A minibinder against a bacterial flavin reductase domain protein

The target was a bacterial FMN-binding protein with a flavin reductase domain. Its binding site consisted of a short helix and the loops around it.

Target sequence: MKTEWQQALGKMVYGIYVLTTGNGTAINGMVASWVSQVSHDPPLIMAAVHPNRYCHALIRQSGAFVLHVIAKDRKDFLSRFKGPNPTAKFSGLEWRKGKTGCPVLPDCIAYLECAVKESLQPGNHTLFIGEVVAGRLTADADALDTGDYDGVYTGKA

Starting minibinder, 63 residues: QELIQEIFQELEQYAYEREDVEISEDFQEMFKLAYKYMDSGDEEALAKLKKLLKKNGIKVSLL

A model of the two together, with the target as the first chain:
């Protein structure tokens, strides 16, 4: 049975992003929703990633990640980055290596290349704090968020 | 390193296939050992990890 505050947490709305990263020999990506800007100067982004995700290990090794803002009508693109097989996620996709060395994807409306400045684990997720070092707007469309789903979005679907 | 890559990929595969993995003490310990090996090359951590992987039916071909 959910408590009252657990029910209230279910009403929070988050953006939905594709996070990519790599360590020079391996790359991966995942869907991420616990993401926020946390500073304007310097420009800092927080992304919360569970340690059981392979991207977590890769971010720790590389010190970098890329966040991709996904168009509201491209829910289909998210399914690519669910599941455990990194090679399948990038198969047939024309991605490029960004300034951070991490993959930059073609099917986004904006991307932000982040260099990790610090991290902390106040609970069961690591909060990676990255400084925005590159990025651009690539299309003019509305961003996908968890409010575009009926009920509560879990990020695992 | 290919071994480290395979370890983390197989652990994520295992977690993806199971609904209760986050509460498994063995699974939590496997990740702790994997990170310890990745961060420092601790061969004792790798040996313990190998035993836990075998116990839980997780195959890592480079081990």

Every structure and every verdict on binding here came from computation, not from experiment.

In the starting model, the binder's first helix presented Q5, F8, Q9, E12, Q13 and Y16 to a surface running from target T25, past Y54, to P84. Its second helix set F27, F31, Y35, M38 and D39 against the target stretch from P51 to Q61. Each mutant was made from the best design so far.

Q9->M was evaluated for its effect on binding, and the prediction was neutral. The glutamine had rested against target Y54 and P86, whereas methionine kept only P86. A less polar side chain brought no evident benefit by itself, and the edit was not kept.

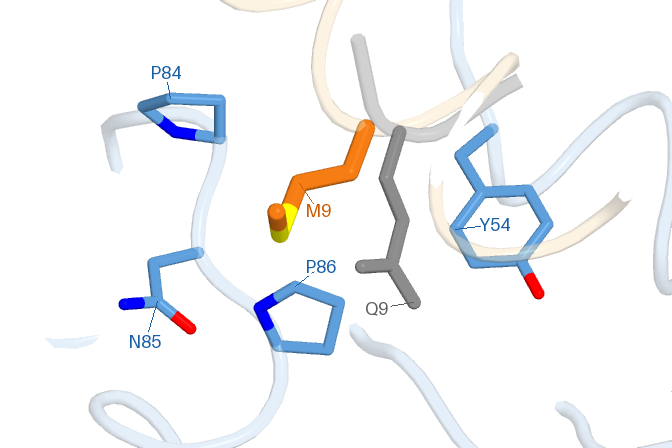
Q9->M is shown with target Y54, P84, N85 and P86, with the old side chain gray, the new one orange and target residues blue. The close-ups each come from a single predicted structure, whose polar contacts are dashed; a bond that most other predictions lack is treated as absent in the text.

The next mutant combined Q1->M, Q9->D and E12->Y, and its predicted affinity was lowered. Binder Q1 had only grazed target T25, but E12 had formed a salt bridge with target R53 and a hydrogen bond to the backbone of Y54. The mutant could not be placed reliably. Losing that carboxylate was a plausible cause, although the edits were not separated.

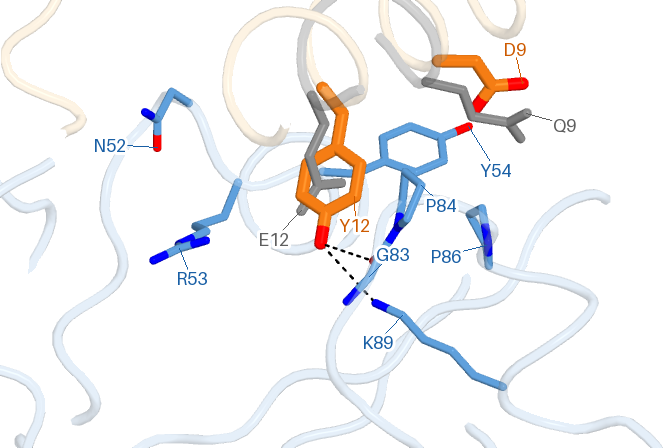
E12->Y and Q9->D are shown with target R53, Y54, P84 and P86.

Were the binder to take on K32->E, the expected result would be little change in binding. Neither side chain at this second-helix position held a steady contact with the target, which probably explained why reversing the charge mattered so little.

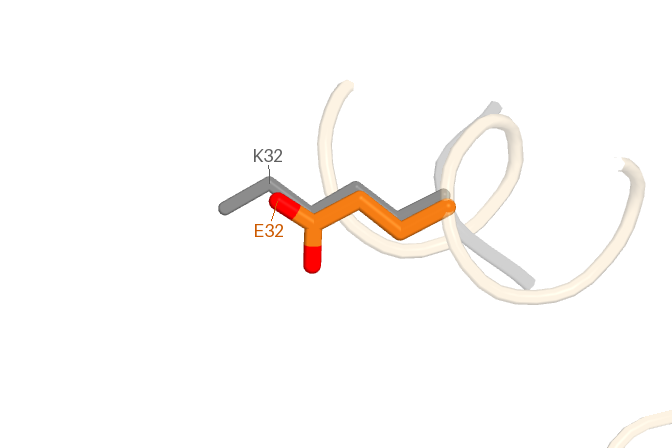
K32->E is shown, with no target residue near enough to draw.

With E22->N, the binder was predicted to be on par with the best design so far. The glutamate, in a binder loop, had brushed target N52 and K156, while asparagine made a hydrogen bond to N52. Such bonds compete with water and often yield little net gain. The starting design stayed in place.

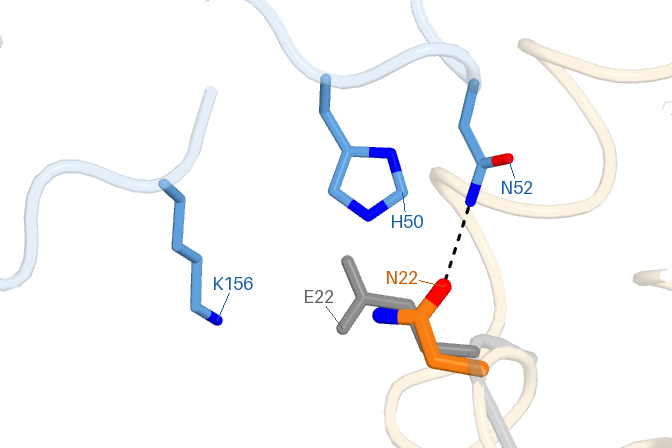
E22->N is shown with target H50, N52 and K156.

E12->R and D39->N were evaluated together, and the computed effect on binding was unfavorable. Both acids had formed salt bridges, binder E12 with target R53 and binder D39 with target R60. No dependable arrangement emerged for the mutant. An arginine facing R53 could have been repelled, but this pair alone could not show which edit mattered.

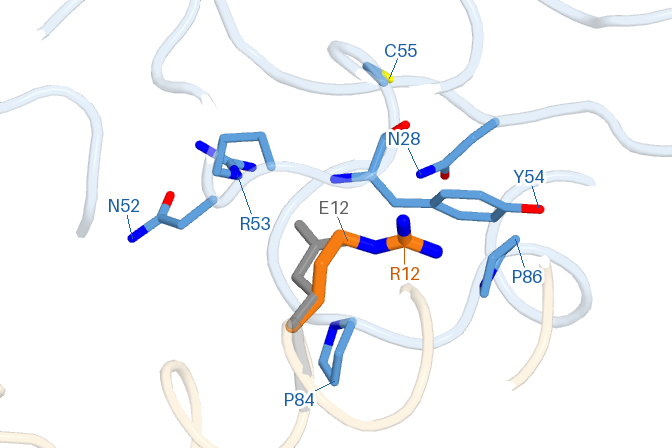
E12->R is laid onto the earlier design's pose, near target N52, R53, Y54 and P84.

With Q5->Y in the first helix, modelled affinity was neither clearly raised nor lowered. Glutamine had hydrogen-bonded to target T25 and touched A26. Tyrosine bonded instead to target N23 and Q61, and its ring also lay against A26, Y54 and L58. The broader contact brought no evident advantage, and the edit was dropped.

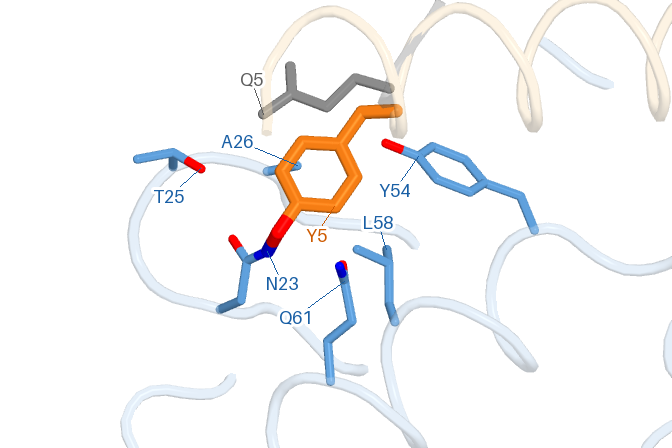
Q5->Y is shown with target N23, T25, A26, Y54, L58 and Q61.

Taking on E12->K, Y16->E and Y35->F led to a predicted weakening of binding. Binder Y16 had covered target G83 and P84, while Y35 had hydrogen-bonded to target H56 and the backbone of P51 and A57. The mutant had no trustworthy placement. Charge reversal at position 12, loss of the ring at 16 and loss of the hydroxyl at 35 could each have contributed.

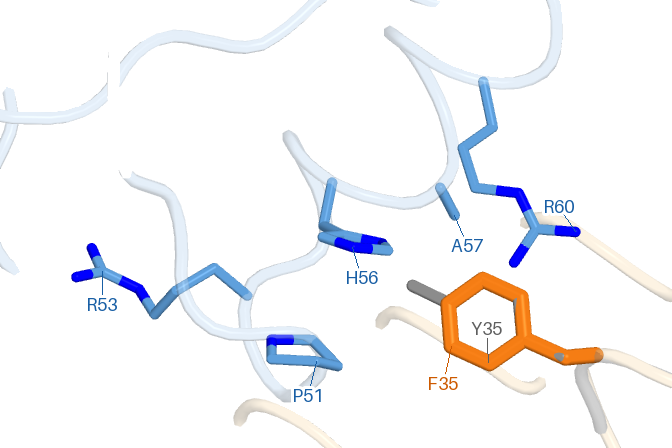
Y35->F is laid onto the earlier design's pose, near target P51, R53, H56, A57 and R60.

Q5->N, Q9->M and I23->A gave what was predicted to be a far better binder. The shorter amide of N5 kept the hydrogen bond to target T25 and added one to N23. Binder M9 lay against target Y54 and P86, and the unedited Q1 gained a hydrogen bond to target Q61. Binder loop position 23 had no steady contact before or after.

Since Q9->M alone had been neutral, the gain probably needed another of the edits or their combination. The fit of N5 to the target loop was an appealing explanation, but no mutant isolated it. All three edits were carried forward.

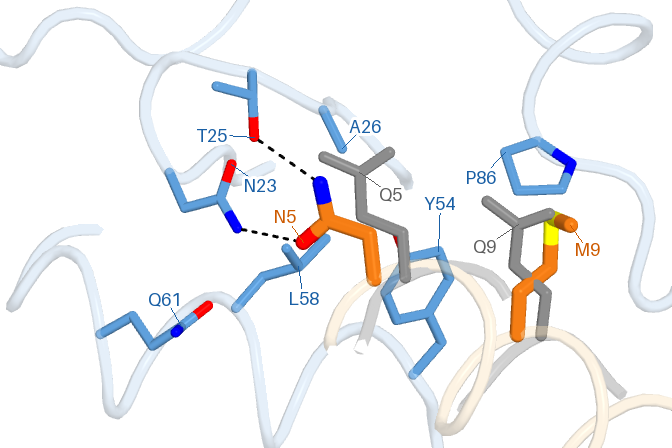
Q5->N and Q9->M are shown with target N23, T25, Y54, Q61 and P86.

A15->V and D20->G were evaluated on this new background, and the prediction was favorable. Neither position, in the first helix and the following loop respectively, held a steady target contact before or after, and binder E22 lost a hydrogen bond to target H50. The contacts did not explain the gain, though glycine might have eased the turn of the loop. Both edits were kept.

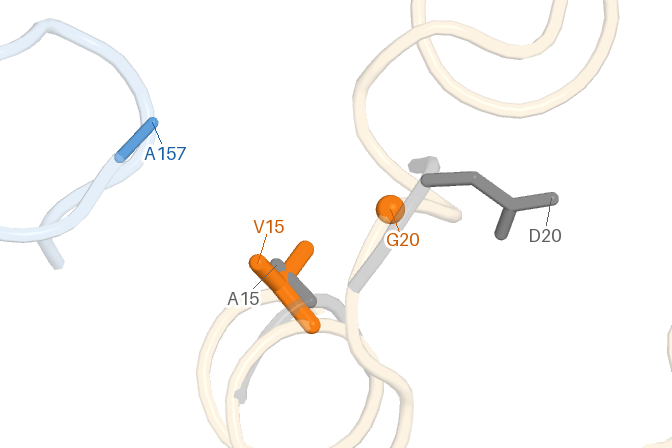
A15->V and D20->G are shown with target A157.

Next came E12->D with Y35->Q, and predicted affinity was greatly lowered. Aspartate preserved the charge but was shorter by a methylene, perhaps too short to engage both target R53 and the Y54 backbone. Glutamine could form hydrogen bonds but lacked the ring that had lain against target H56, A57 and R60. With no reliable model of the complex, either explanation remained an inference.

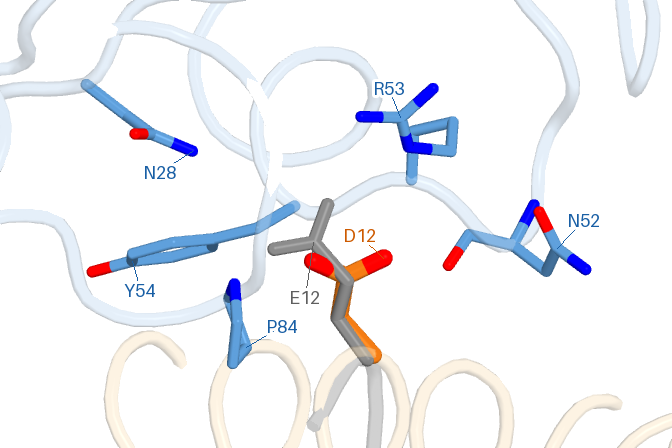
E12->D is shown with target N28, N52, R53, Y54 and P84.

When the binder took on F27->I, the result was a computed improvement in binding. This second-helix phenylalanine had touched target N52 in the starting design, but by now it had no steady contact, and isoleucine made none either. The benefit may have been indirect, perhaps through the binder's own packing. This mutant became the best design so far.

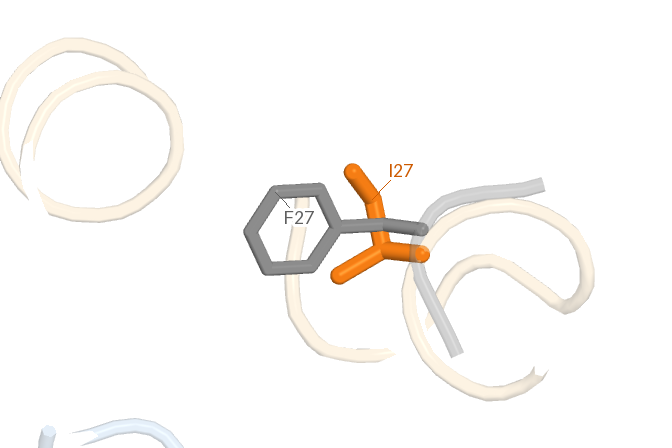
F27->I is shown, with no target residue near enough to draw.

E12->R alone gave what was predicted to be a far poorer binder. Glutamate had nestled against target R53 and Y54, pairing with the charge of one and the backbone of the other. With arginine, the binder found no convincing position. This single edit isolated the importance of E12, probably because a positive side chain could neither pair with R53 nor accept the backbone hydrogen bond.

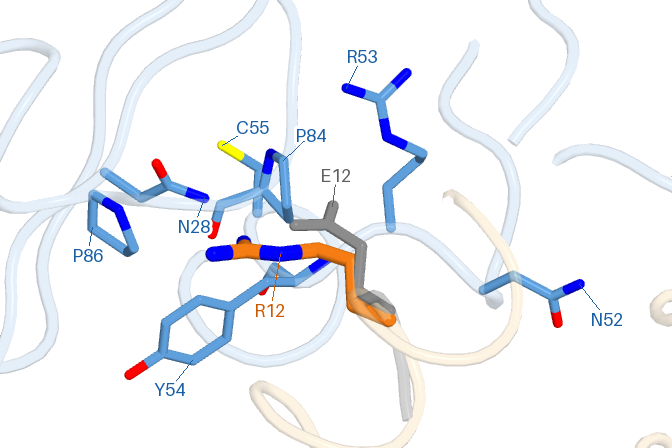
E12->R is laid onto the earlier design's pose, near target N28, R53, Y54 and C55.

I4->L, F8->L and Y35->L were evaluated together, and the prediction was strongly unfavorable. Binder position 4 only grazed target Q61 in either form. L8 retained contact with target Y54 but lost A57. L35 lost the tyrosine's hydrogen bonds and merely skimmed target P51, H56, A57 and R60. Leucine appeared unable to supply the reach of the aromatic residues, though their separate shares in the loss were unknown.

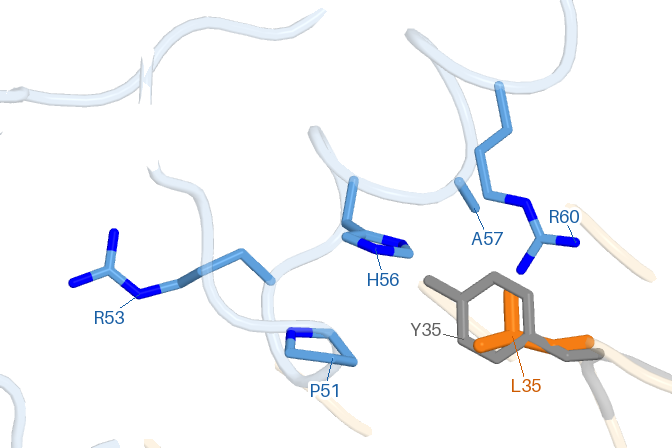
Y35->L is shown with target P51, R53, H56, A57 and R60.

Another mutant carried I4->L, F8->I and Y16->R, and its modelled affinity was sharply lowered. It gave up the ring that had met target Y54 and A57, as well as the ring over target G83 and P84, and could not be positioned with confidence. Glycine and proline offer good surfaces for a flat aromatic group, so lost packing was a reasonable but unproven cause.

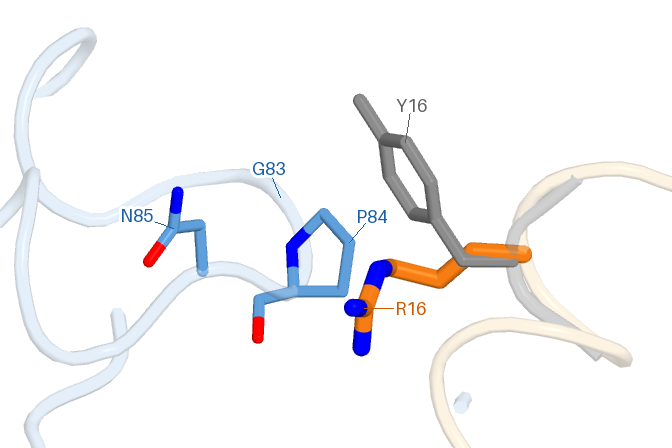
Y16->R is laid onto the earlier design's pose, near target G83, P84 and N85.

Were the binder to take on D39->S, the expected result would be weaker binding. The salt bridge to target R60 disappeared, serine made only glancing contact with Q61, and the binder shifted. Its N5 lost the hydrogen bonds to target N23 and T25, and its M9 left target Y54. New contacts from binder Q1 to target T25, A26 and Y54 apparently did not compensate.

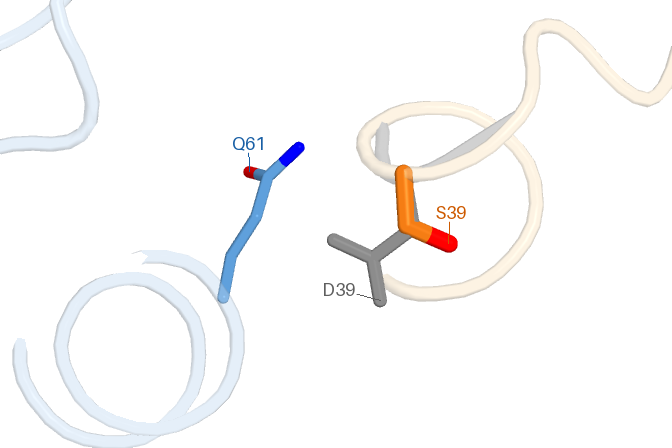
D39->S is shown with target Q61, with the old binder laid onto the new pose.

With D39->N, the binder was predicted to be roughly level with the best design so far. Asparagine also gave up the salt bridge and scarcely reached target R60, while binder Y35 and M38 lost their contact with that arginine. The charge therefore seemed dispensable, and the serine result more likely reflected side-chain size or the accompanying shift. The edit was not kept.

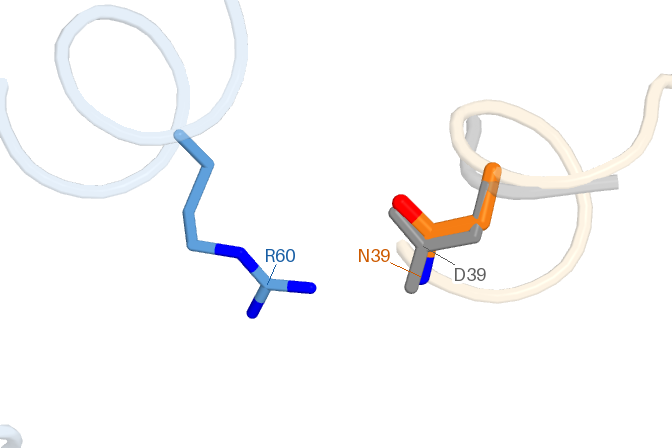
D39->N is shown with target R60.

The best design overall was the one reached with F27->I, which also carried Q5->N, Q9->M, A15->V, D20->G and I23->A. It was predicted to bind far better than the start, and its interface was modelled with confidence.

Final sequence: QELINEIFMELEQYVYEREGVEASEDIQEMFKLAYKYMDSGDEEALAKLKKLLKKNGIKVSLL

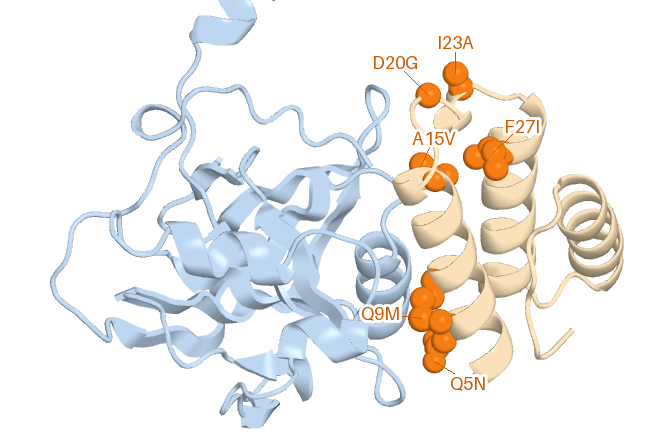
The whole final complex is shown with the target pale blue, the binder pale orange and the side chains that differ from the start as orange spheres.

For this target, the predictions most clearly favored glutamate at binder position 12, meeting target R53 and the Y54 backbone. They also favored tyrosine at 35, hydrogen-bonded among target P51, H56 and A57, and aromatic rings at 8 and 16, against target Y54 and P84 respectively. The evidence for those three rings came only from combined edits, as did that for asparagine at binder position 5, beside target N23 and T25.

Binder position 9 accepted glutamine or methionine, and position 39 accepted aspartate or asparagine. Away from the direct contacts, the predictions favored isoleucine at 27, and valine at 15 together with glycine at 20. They argued against replacing E12, especially with a positive residue, against trading the interface rings for smaller or charged side chains, and against serine at 39.